Mutants of a minibinder against a tautomerase cis-CaaD-like domain-containing protein

The target is a tautomerase cis-CaaD-like domain-containing protein from Opisthokonta, or possibly one domain of it.

Target sequence: MPMHRIYTPAGLYSSEEKQALAKAITSAYTSNSTGGPGLPPFYVGVFFIDLPEDSFYVGGEKHNHFVRFNVQHLARHFEIKEEKLKFMQLYEEKIEPFTAEKGLDWEVNIDEADPLMWHENGISPPAPNSEAELLWFYQNKATKFEGPSFKDLN

Starting binder sequence: SDMYRFIIKKLRDRLTKHRRDLAETEQKMKDNAGDDEYMEEYTAYAAKLRALIANAQMALDRAIAGLAAE

Here is the predicted structure of the unmutated complex.
Amino acid sequence: MPMHRIYTPAGLYSSEEKQALAKAITSAYTSNSTGGPGLPPFYVGVFFIDLPEDSFYVGGEKHNHFVRFNVQHLARHFEIKEEKLKFMQLYEEKIEPFTAEKGLDWEVNIDEADPLMWHENGISPPAPNSEAELLWFYQNKATKFEGPSFKDLN
Amino acid sequence: SDMYRFIIKKLRDRLTKHRRDLAETEQKMKDNAGDDEYMEEYTAYAAKLRALIANAQMALDRAIAGLAAE
């Protein structure tokens, strides 16, 4: 799962803006044609954490025009510098209408976590680029499958 | 058969991406041929991309055959 915890001052984004931002982020992961990994859409979780006005500080000061994107990758890890730089560029392009275009400050950080410690509906997910991963893409749901999982990789 | 058509489209998109990434990687290797650390890392990445392309092509051929058999 590319899991997103997005810390925002309460009221910064409307419900409509949250929906649009979640779709923009999801598109960064589901399309191969623009440089994304082509993940099943349900792998992308976006969770907004709205903070009260006096709970958001940056540099020791209240900052109610700042958004923090904490992102965790499980299904794909990047192996070389160019992959990381290209993905960060794609990601920033997708969020630009909700960040730079709104005159906000923001920060994005992407961590990589061990997919052996990851289950969907109690299932170790299909190996990257496997036929079962494509079936999960089509179904948009984690189901029992035949073929390799992450536990079968070296 | 909607499943096979979907899978075929996804595999074609994946192949297009991997082939583009490989071409870009090969060009950067030419541009940086004197940097031994760069060349070692990117040679390994190019080999991985070639394996991904071969595996995706095989899966595409199987999906096309599966669709035709329905």
């Amino acid at each position: 799962m590319p899991m997103h915890r997005i810390y925002t001052p309460a009221g910064l984004y409307s419900s409509e803006e949250k929906q649009a931002l979640a779709k923009a982020i999801t598109s960064a992961y589901t399309s191969n044609s623009t440089g994304g990994p082509g993940l099943p859409p349900f792998y992308v979780g976006v969770f907004f954490i709205d903070l009260p006005e006096d709970s958001f500080y940056v540099g020791g000061e209240k900052h109610n025009h700042f958004v923090r994107f904490n992102v965790q990758h499980l299904a794909r890890h990047f192996e070389i510098k160019e992959e990381k730089l290209k993905f960060m560029q794609l990601y920033e392009e997708k969020i630009e209408p909700f960040t730079a275009e709104k005159g906000l400050d923001w920060e994005v950080n992407i961590d990589e976590a061990d997919p052996l410690m990851w289950h969907e509906n109690g299932i170790s997910p299909p190996a990257p680029n496997s036929e079962a991963e494509l079936l999960w893409f089509y179904q948009n749901k984690a189901t029992k499958f035949e073929g390799p999982s992450f536990k079968d990789l070296n | 058969s909607d499943m096979y058509r979907f899978i075929i489209k996804k595999l074609r998109d994946r192949l297009t991406k991997h082939r583009r990434d490989l071409a870009e990687t090969e060009q950067k290797m030419k541009d940086n041929a004197g940097d031994d650390e760069y060349m070692e890392e990117y040679t390994a990445y190019a080999a991985k991309l070639r394996a991904l392309i071969a595996n995706a092509q095989m899966a595409l051929d199987r999906a096309i055959a599966g669709l035709a058999a329905e």

All structures and binding effects described here are computed, and none has been measured.

The first mutant changes binder Ile7 to Val and Arg14 to Gln, and predicted affinity stays level with the starting design, which remains the baseline. Both positions lie in helix 1. Valine, though smaller, still reaches target Leu134. Glutamine gives up the arginine's salt bridge to target Glu133 and its contacts with Asn129 and Leu134, resting against Asn32 instead. It also removes a positive charge near target Arg76, which may offset those losses.

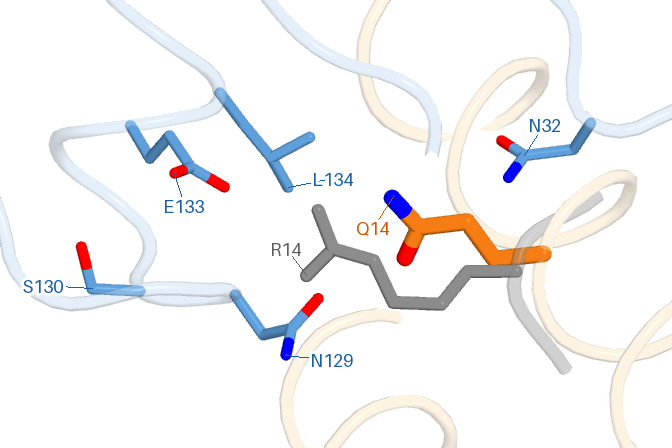
Arg14 to Gln, with the old side chain gray, the new one orange, and target residues including Asn32, Glu133 and Leu134 blue. Dashes in these pictures mark polar contacts in a single prediction; the description keeps to bonds found in a majority of the models.

Mutating binder Lys10 to Tyr, in helix 1, leaves predicted affinity about the same. The lysine hydrogen-bonds to the backbone of target Thr30 and lies against Leu134 and Phe137. Tyrosine keeps the hydrophobic contacts, reaches target Asn32 and Gly38, and bonds to the Gly38 backbone instead, apparently an even exchange.

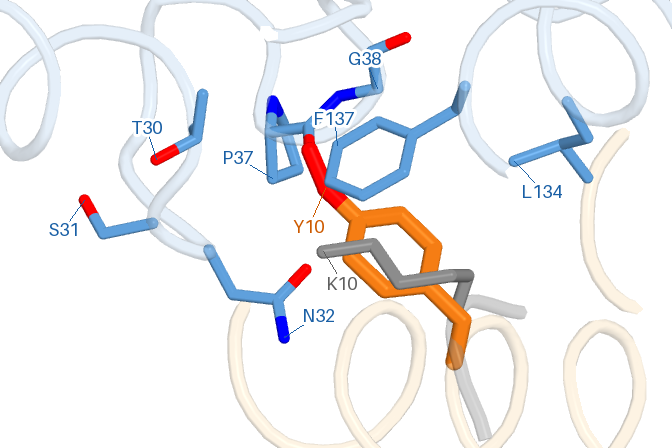
Lys10 to Tyr, with target Thr30, Asn32, Gly38, Leu134 and Phe137.

With binder Phe6 to Ala and Glu41 to Asn, predicted affinity falls, and neither is kept. In helix 1, alanine retains contact with target Tyr138 but not Phe137. In helix 2, asparagine loses the glutamate's contact with target Ile80 and finds no lasting partner. Either loss of packing could be responsible.

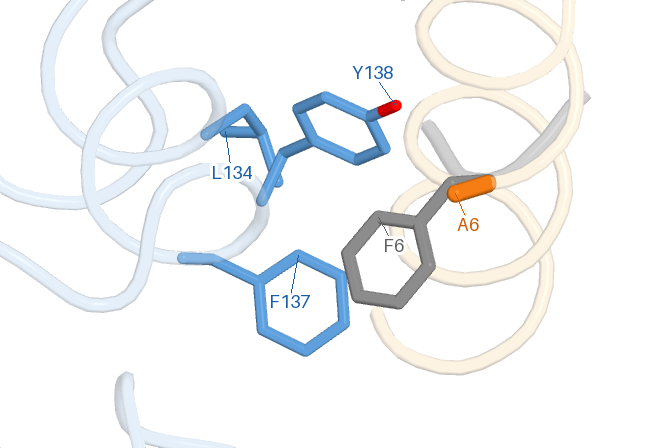
Phe6 to Ala, with target Leu134, Phe137 and Tyr138.

Binder Ala59 to Leu, in helix 2, increases predicted affinity and becomes the baseline. Both residues touch target Glu131, but leucine may cover more of the nonpolar stretch of that side chain. Elsewhere, binder Asn55 gains a hydrogen bond to the backbone of target Asn129, while binder Arg14 loses both its salt bridge to target Glu133 and its proximity to Arg76. Part of the benefit may therefore be indirect.

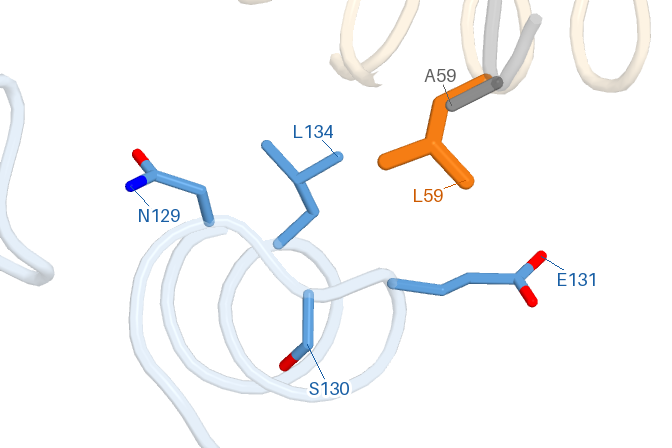
Ala59 to Leu, with target Asn129, Ser130, Glu131 and Leu134.

When binder Leu11 to Gln is combined with Glu41 to Leu, predicted affinity decreases, so the baseline stands. Leu11, in helix 1, sits against target Leu134, which the polar glutamine only grazes. Position 41 shifts from target Ile80 to Lys81, and binder Lys48 loses its salt bridge to target Glu79. Weakening the hydrophobic leucine pair is a plausible cause, though it is not tested alone.

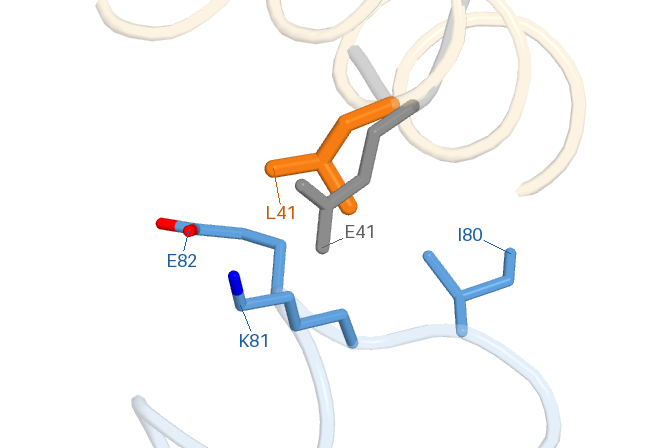
Glu41 to Leu, with target Ile80, Lys81 and Glu82, and the old binder superposed on the new pose.

Pairing binder Phe6 to Val with Glu41 to Leu has little effect on predicted affinity. Valine still meets target Phe137 and Tyr138, and leucine here preserves the contact with target Ile80. Since Leu41 is tolerated in this pairing, Gln11 becomes the likelier source of the preceding decrease.

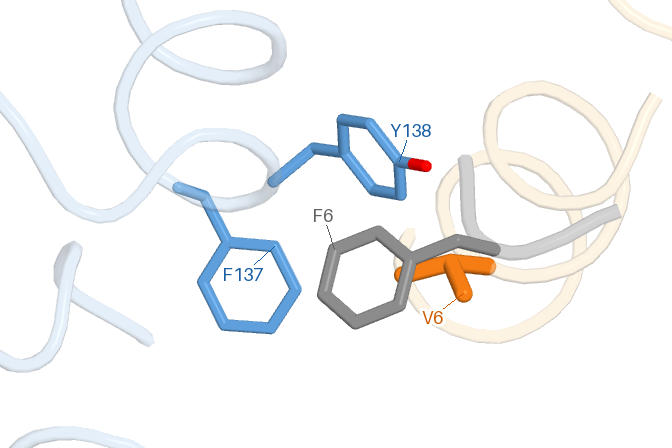
Phe6 to Val, with target Phe137 and Tyr138.

After binder Tyr42 to Leu, in helix 2, predicted affinity holds steady. The tyrosine touches target Ile80 and Glu82, whereas leucine makes no persistent contact, so the ring seems dispensable. Binder Tyr45 picks up contact with target Glu82 and may compensate.

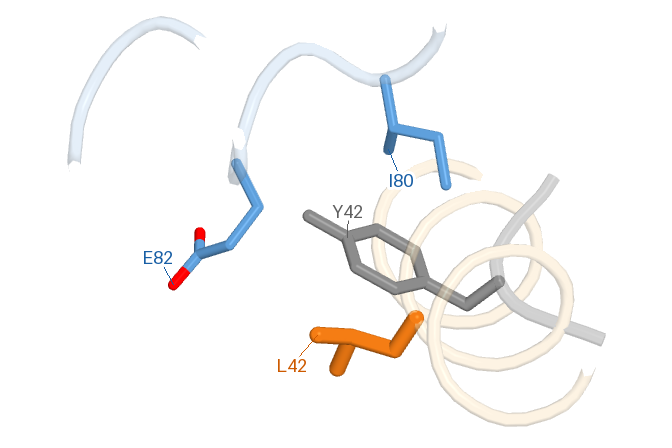
Tyr42 to Leu, with target Ile80 and Glu82.

Binder Leu52 to Ser, also in helix 2, leaves predicted affinity essentially unchanged. The small polar serine loses the leucine's contact with target Asn129, while binder Arg14 gains a hydrogen bond to the backbone of that loop residue. The lost packing is probably minor or compensated. The baseline still carries only Ala59 to Leu.

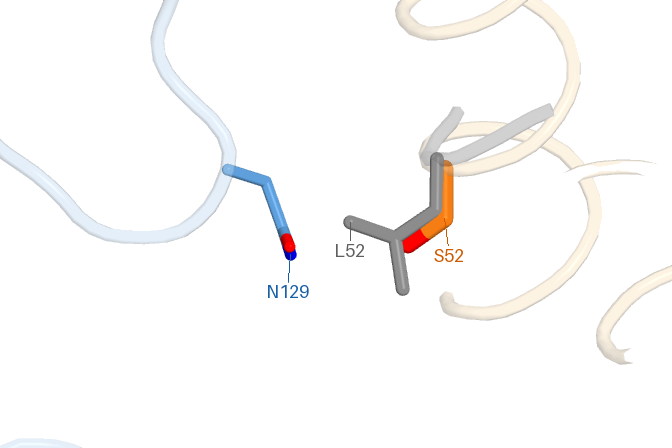
Leu52 to Ser, with target Asn129.

Binder Glu41 to Asp and Tyr42 to Leu are introduced together, and predicted affinity rises. Both enter the baseline. Where glutamate lay against target Ile80, the shorter aspartate hydrogen-bonds to the backbone of Lys81 and Glu82. A carboxylate suits the exposed amide groups at the start of a helix, which may outweigh the nearby negative charge of target Glu82. That glutamate also contacts binder Leu42 and gains a hydrogen bond from binder Tyr38, while binder Ala44 meets target Ile80. Leu42 alone was neutral, pointing to Asp41 or the combination.

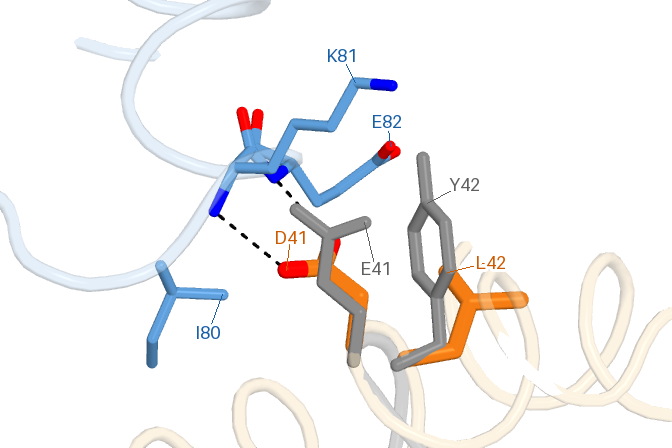
Glu41 to Asp and Tyr42 to Leu, with target Ile80, Lys81 and Glu82, and the old binder superposed on the new pose.

For binder Asp2 to Glu with Lys10 to Phe, predicted affinity is similar to the baseline. In helix 1, the longer glutamate reaches target Tyr138 more fully. Phenylalanine gives up the bond to target Thr30 but adds contacts with Asn32, Gly38 and Leu134, while binder Ile7 loses touch with target Leu134. As with tyrosine, extra aromatic packing here brings no evident advantage.

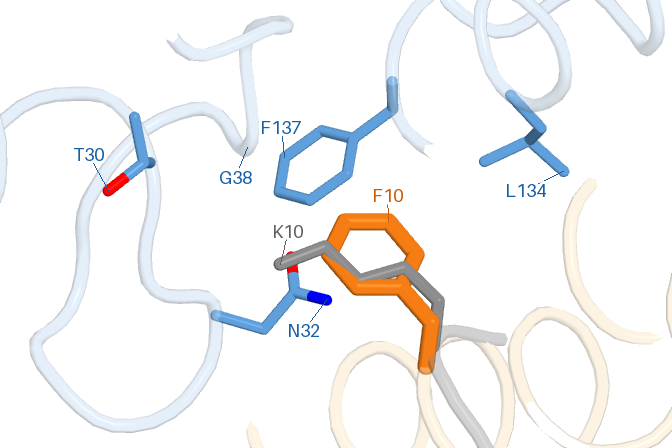
Lys10 to Phe, with target Thr30, Asn32, Gly38, Leu134 and Phe137.

Changing binder Phe6 to Val and Asp41 to Asn makes no appreciable difference to predicted affinity. Valine keeps target Tyr138 but loses Phe137. Asparagine lacks the aspartate's backbone bonds and only brushes target Ile80 and Lys81, and binder Tyr38 loses its bond to target Glu82. Relief of charge repulsion, or a contribution from valine, may balance these losses, but the result cautions against treating the aspartate's bonds as essential.

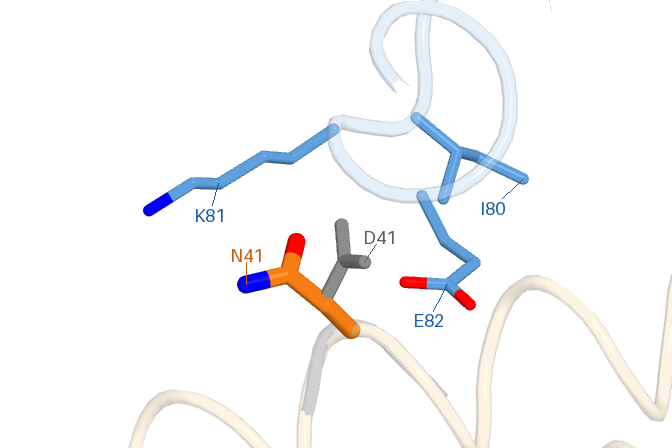
Asp41 to Asn, with target Ile80, Lys81 and Glu82.

With binder Lys48 to Leu, in helix 2, predicted affinity stays about where it was. Leucine keeps the contact with target Ile80 but loses the packing and salt bridge with Glu83. That ion pair may contribute little, as is common where water competes for the charges.

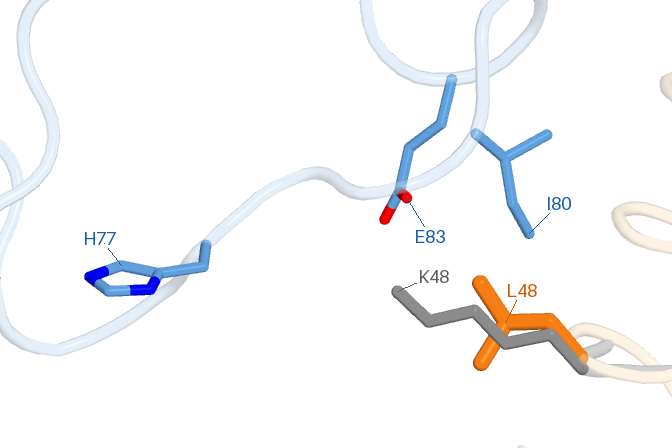
Lys48 to Leu, with target His77, Ile80 and Glu83.

The mutant carrying binder Met3 to Ser and Leu59 to Phe shows a decrease in predicted affinity and is set aside. Position 3, in helix 1, still touches target Tyr138, and position 59 still touches target Glu131, so these contacts do not explain the result. Serine may bury less surface, or the rigid phenyl ring may fit less well than leucine. Binder Arg14 also comes close to the like-charged target Arg76 again.

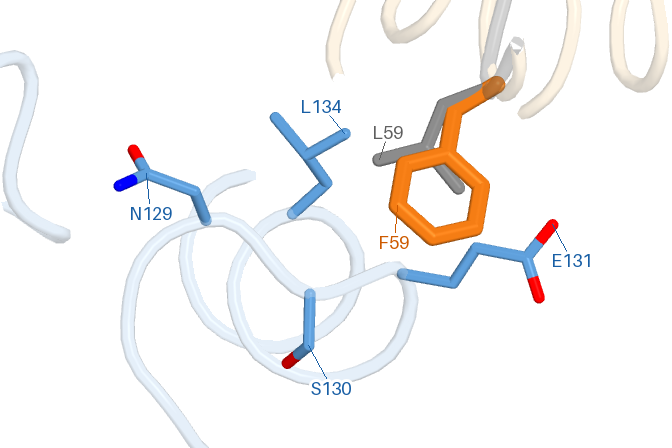
Leu59 to Phe, with target Asn129, Ser130, Glu131 and Leu134.

On its own, binder Phe6 to Ala leaves predicted affinity much the same. Alanine again loses target Phe137 and retains Tyr138, so a ring appears unnecessary here. The earlier fall with Ala6 and Asn41 may thus reflect position 41 or the pairing, although the baseline differed and Asn41 is tolerated alongside Val6.

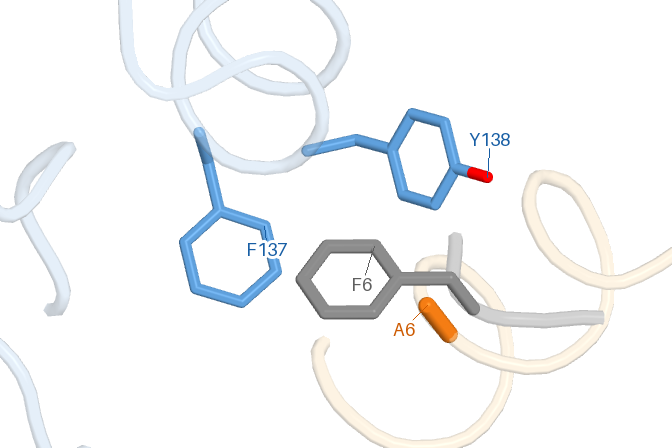
Phe6 to Ala, with target Phe137 and Tyr138.

Combining binder Phe6 to Val with Lys17 to His increases predicted affinity, and both are carried forward. In helix 1, Lys17 runs along a target loop at Asn32, Ser33, Thr34 and Gly36, bonding to the Gly36 backbone. Histidine touches only target Asn32 and Gly35. Valine keeps target Tyr138, binder Lys10 gains a hydrogen bond to target Asn32, and binder Leu59 reaches target Leu134. Earlier Val6 mutants were neutral, suggesting that a compact, largely uncharged histidine suits this loop, but no mutant isolates it.

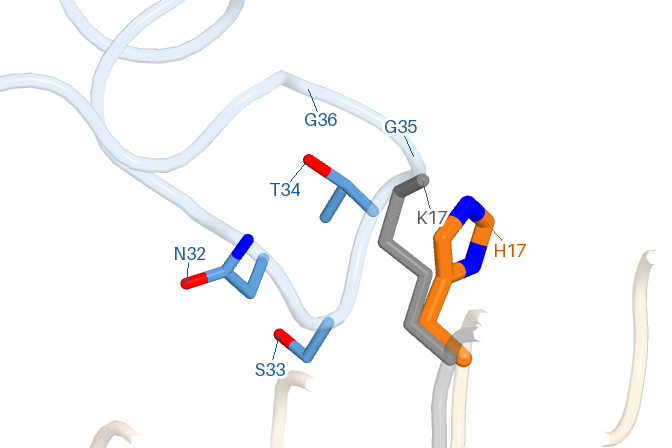
Lys17 to His, with target Asn32, Ser33, Thr34, Gly35 and Gly36.

With binder Lys10 to Tyr and Tyr38 to Asp, predicted affinity falls, and the baseline is retained. Tyr10 again trades the bond to the target Thr30 backbone for one to Gly38. In helix 2, Asp38 replaces a hydrogen bond to target Glu82 with a salt bridge to Lys81, and binder Asp41 loses its packing against target Glu82. Since Tyr10 was neutral on an earlier baseline, Asp38 is the likelier cause, perhaps because it adds negative charge to an already acidic region.

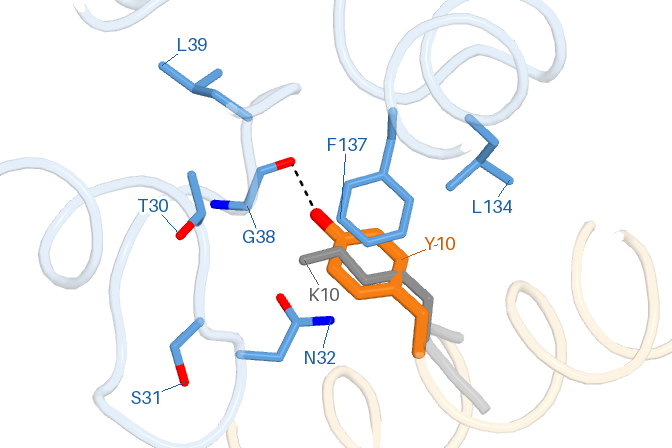
Lys10 to Tyr, with target Thr30, Asn32, Gly38, Leu134 and Phe137.

The best design overall carries Phe6 to Val, Lys17 to His, Glu41 to Asp, Tyr42 to Leu and Ala59 to Leu. Its predicted affinity is far higher than that of the starting design, and its interface is modelled with confidence.

Final binder sequence: SDMYRVIIKKLRDRLTHHRRDLAETEQKMKDNAGDDEYMEDLTAYAAKLRALIANAQMLLDRAIAGLAAE

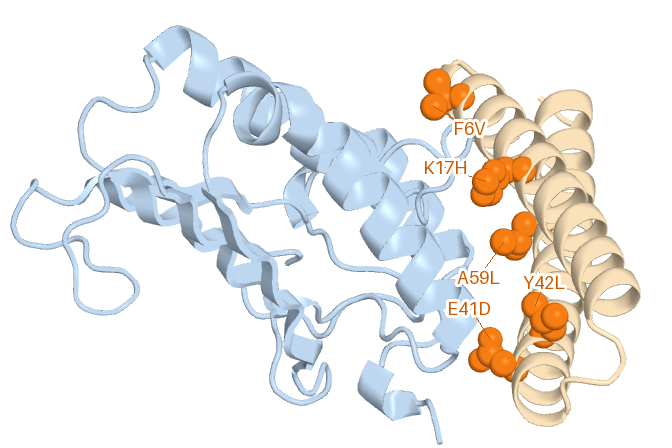
The final complex, with the target pale blue, the binder pale orange, and side chains that differ from the start as orange spheres.

In binder helix 1, the predictions favor nonpolar side chains against the target's hydrophobic patch, with Ile7 and Leu11 on target Leu134, and Met3 and Val6 on target Tyr138. Position 6 can be small. Binder position 10 accepts lysine or an aromatic ring, and histidine at 17, tested only with Val6, appears to suit the target loop around Asn32.

In helix 2, the clearest preference is for leucine over alanine at 59, beside target Glu131 and Leu134. The predictions also favor binder Asp41 with Leu42 at the target helix beginning at Lys81, with binder Tyr38 bonding to target Glu82. The binder's ring at 42, charge at 48 and leucine at 52 each appear dispensable. Substitutions to avoid are serine at 3, glutamine at 11, aspartate at 38 and phenylalanine at 59, with the caveat that each accompanies lower predicted affinity only as part of a double mutant.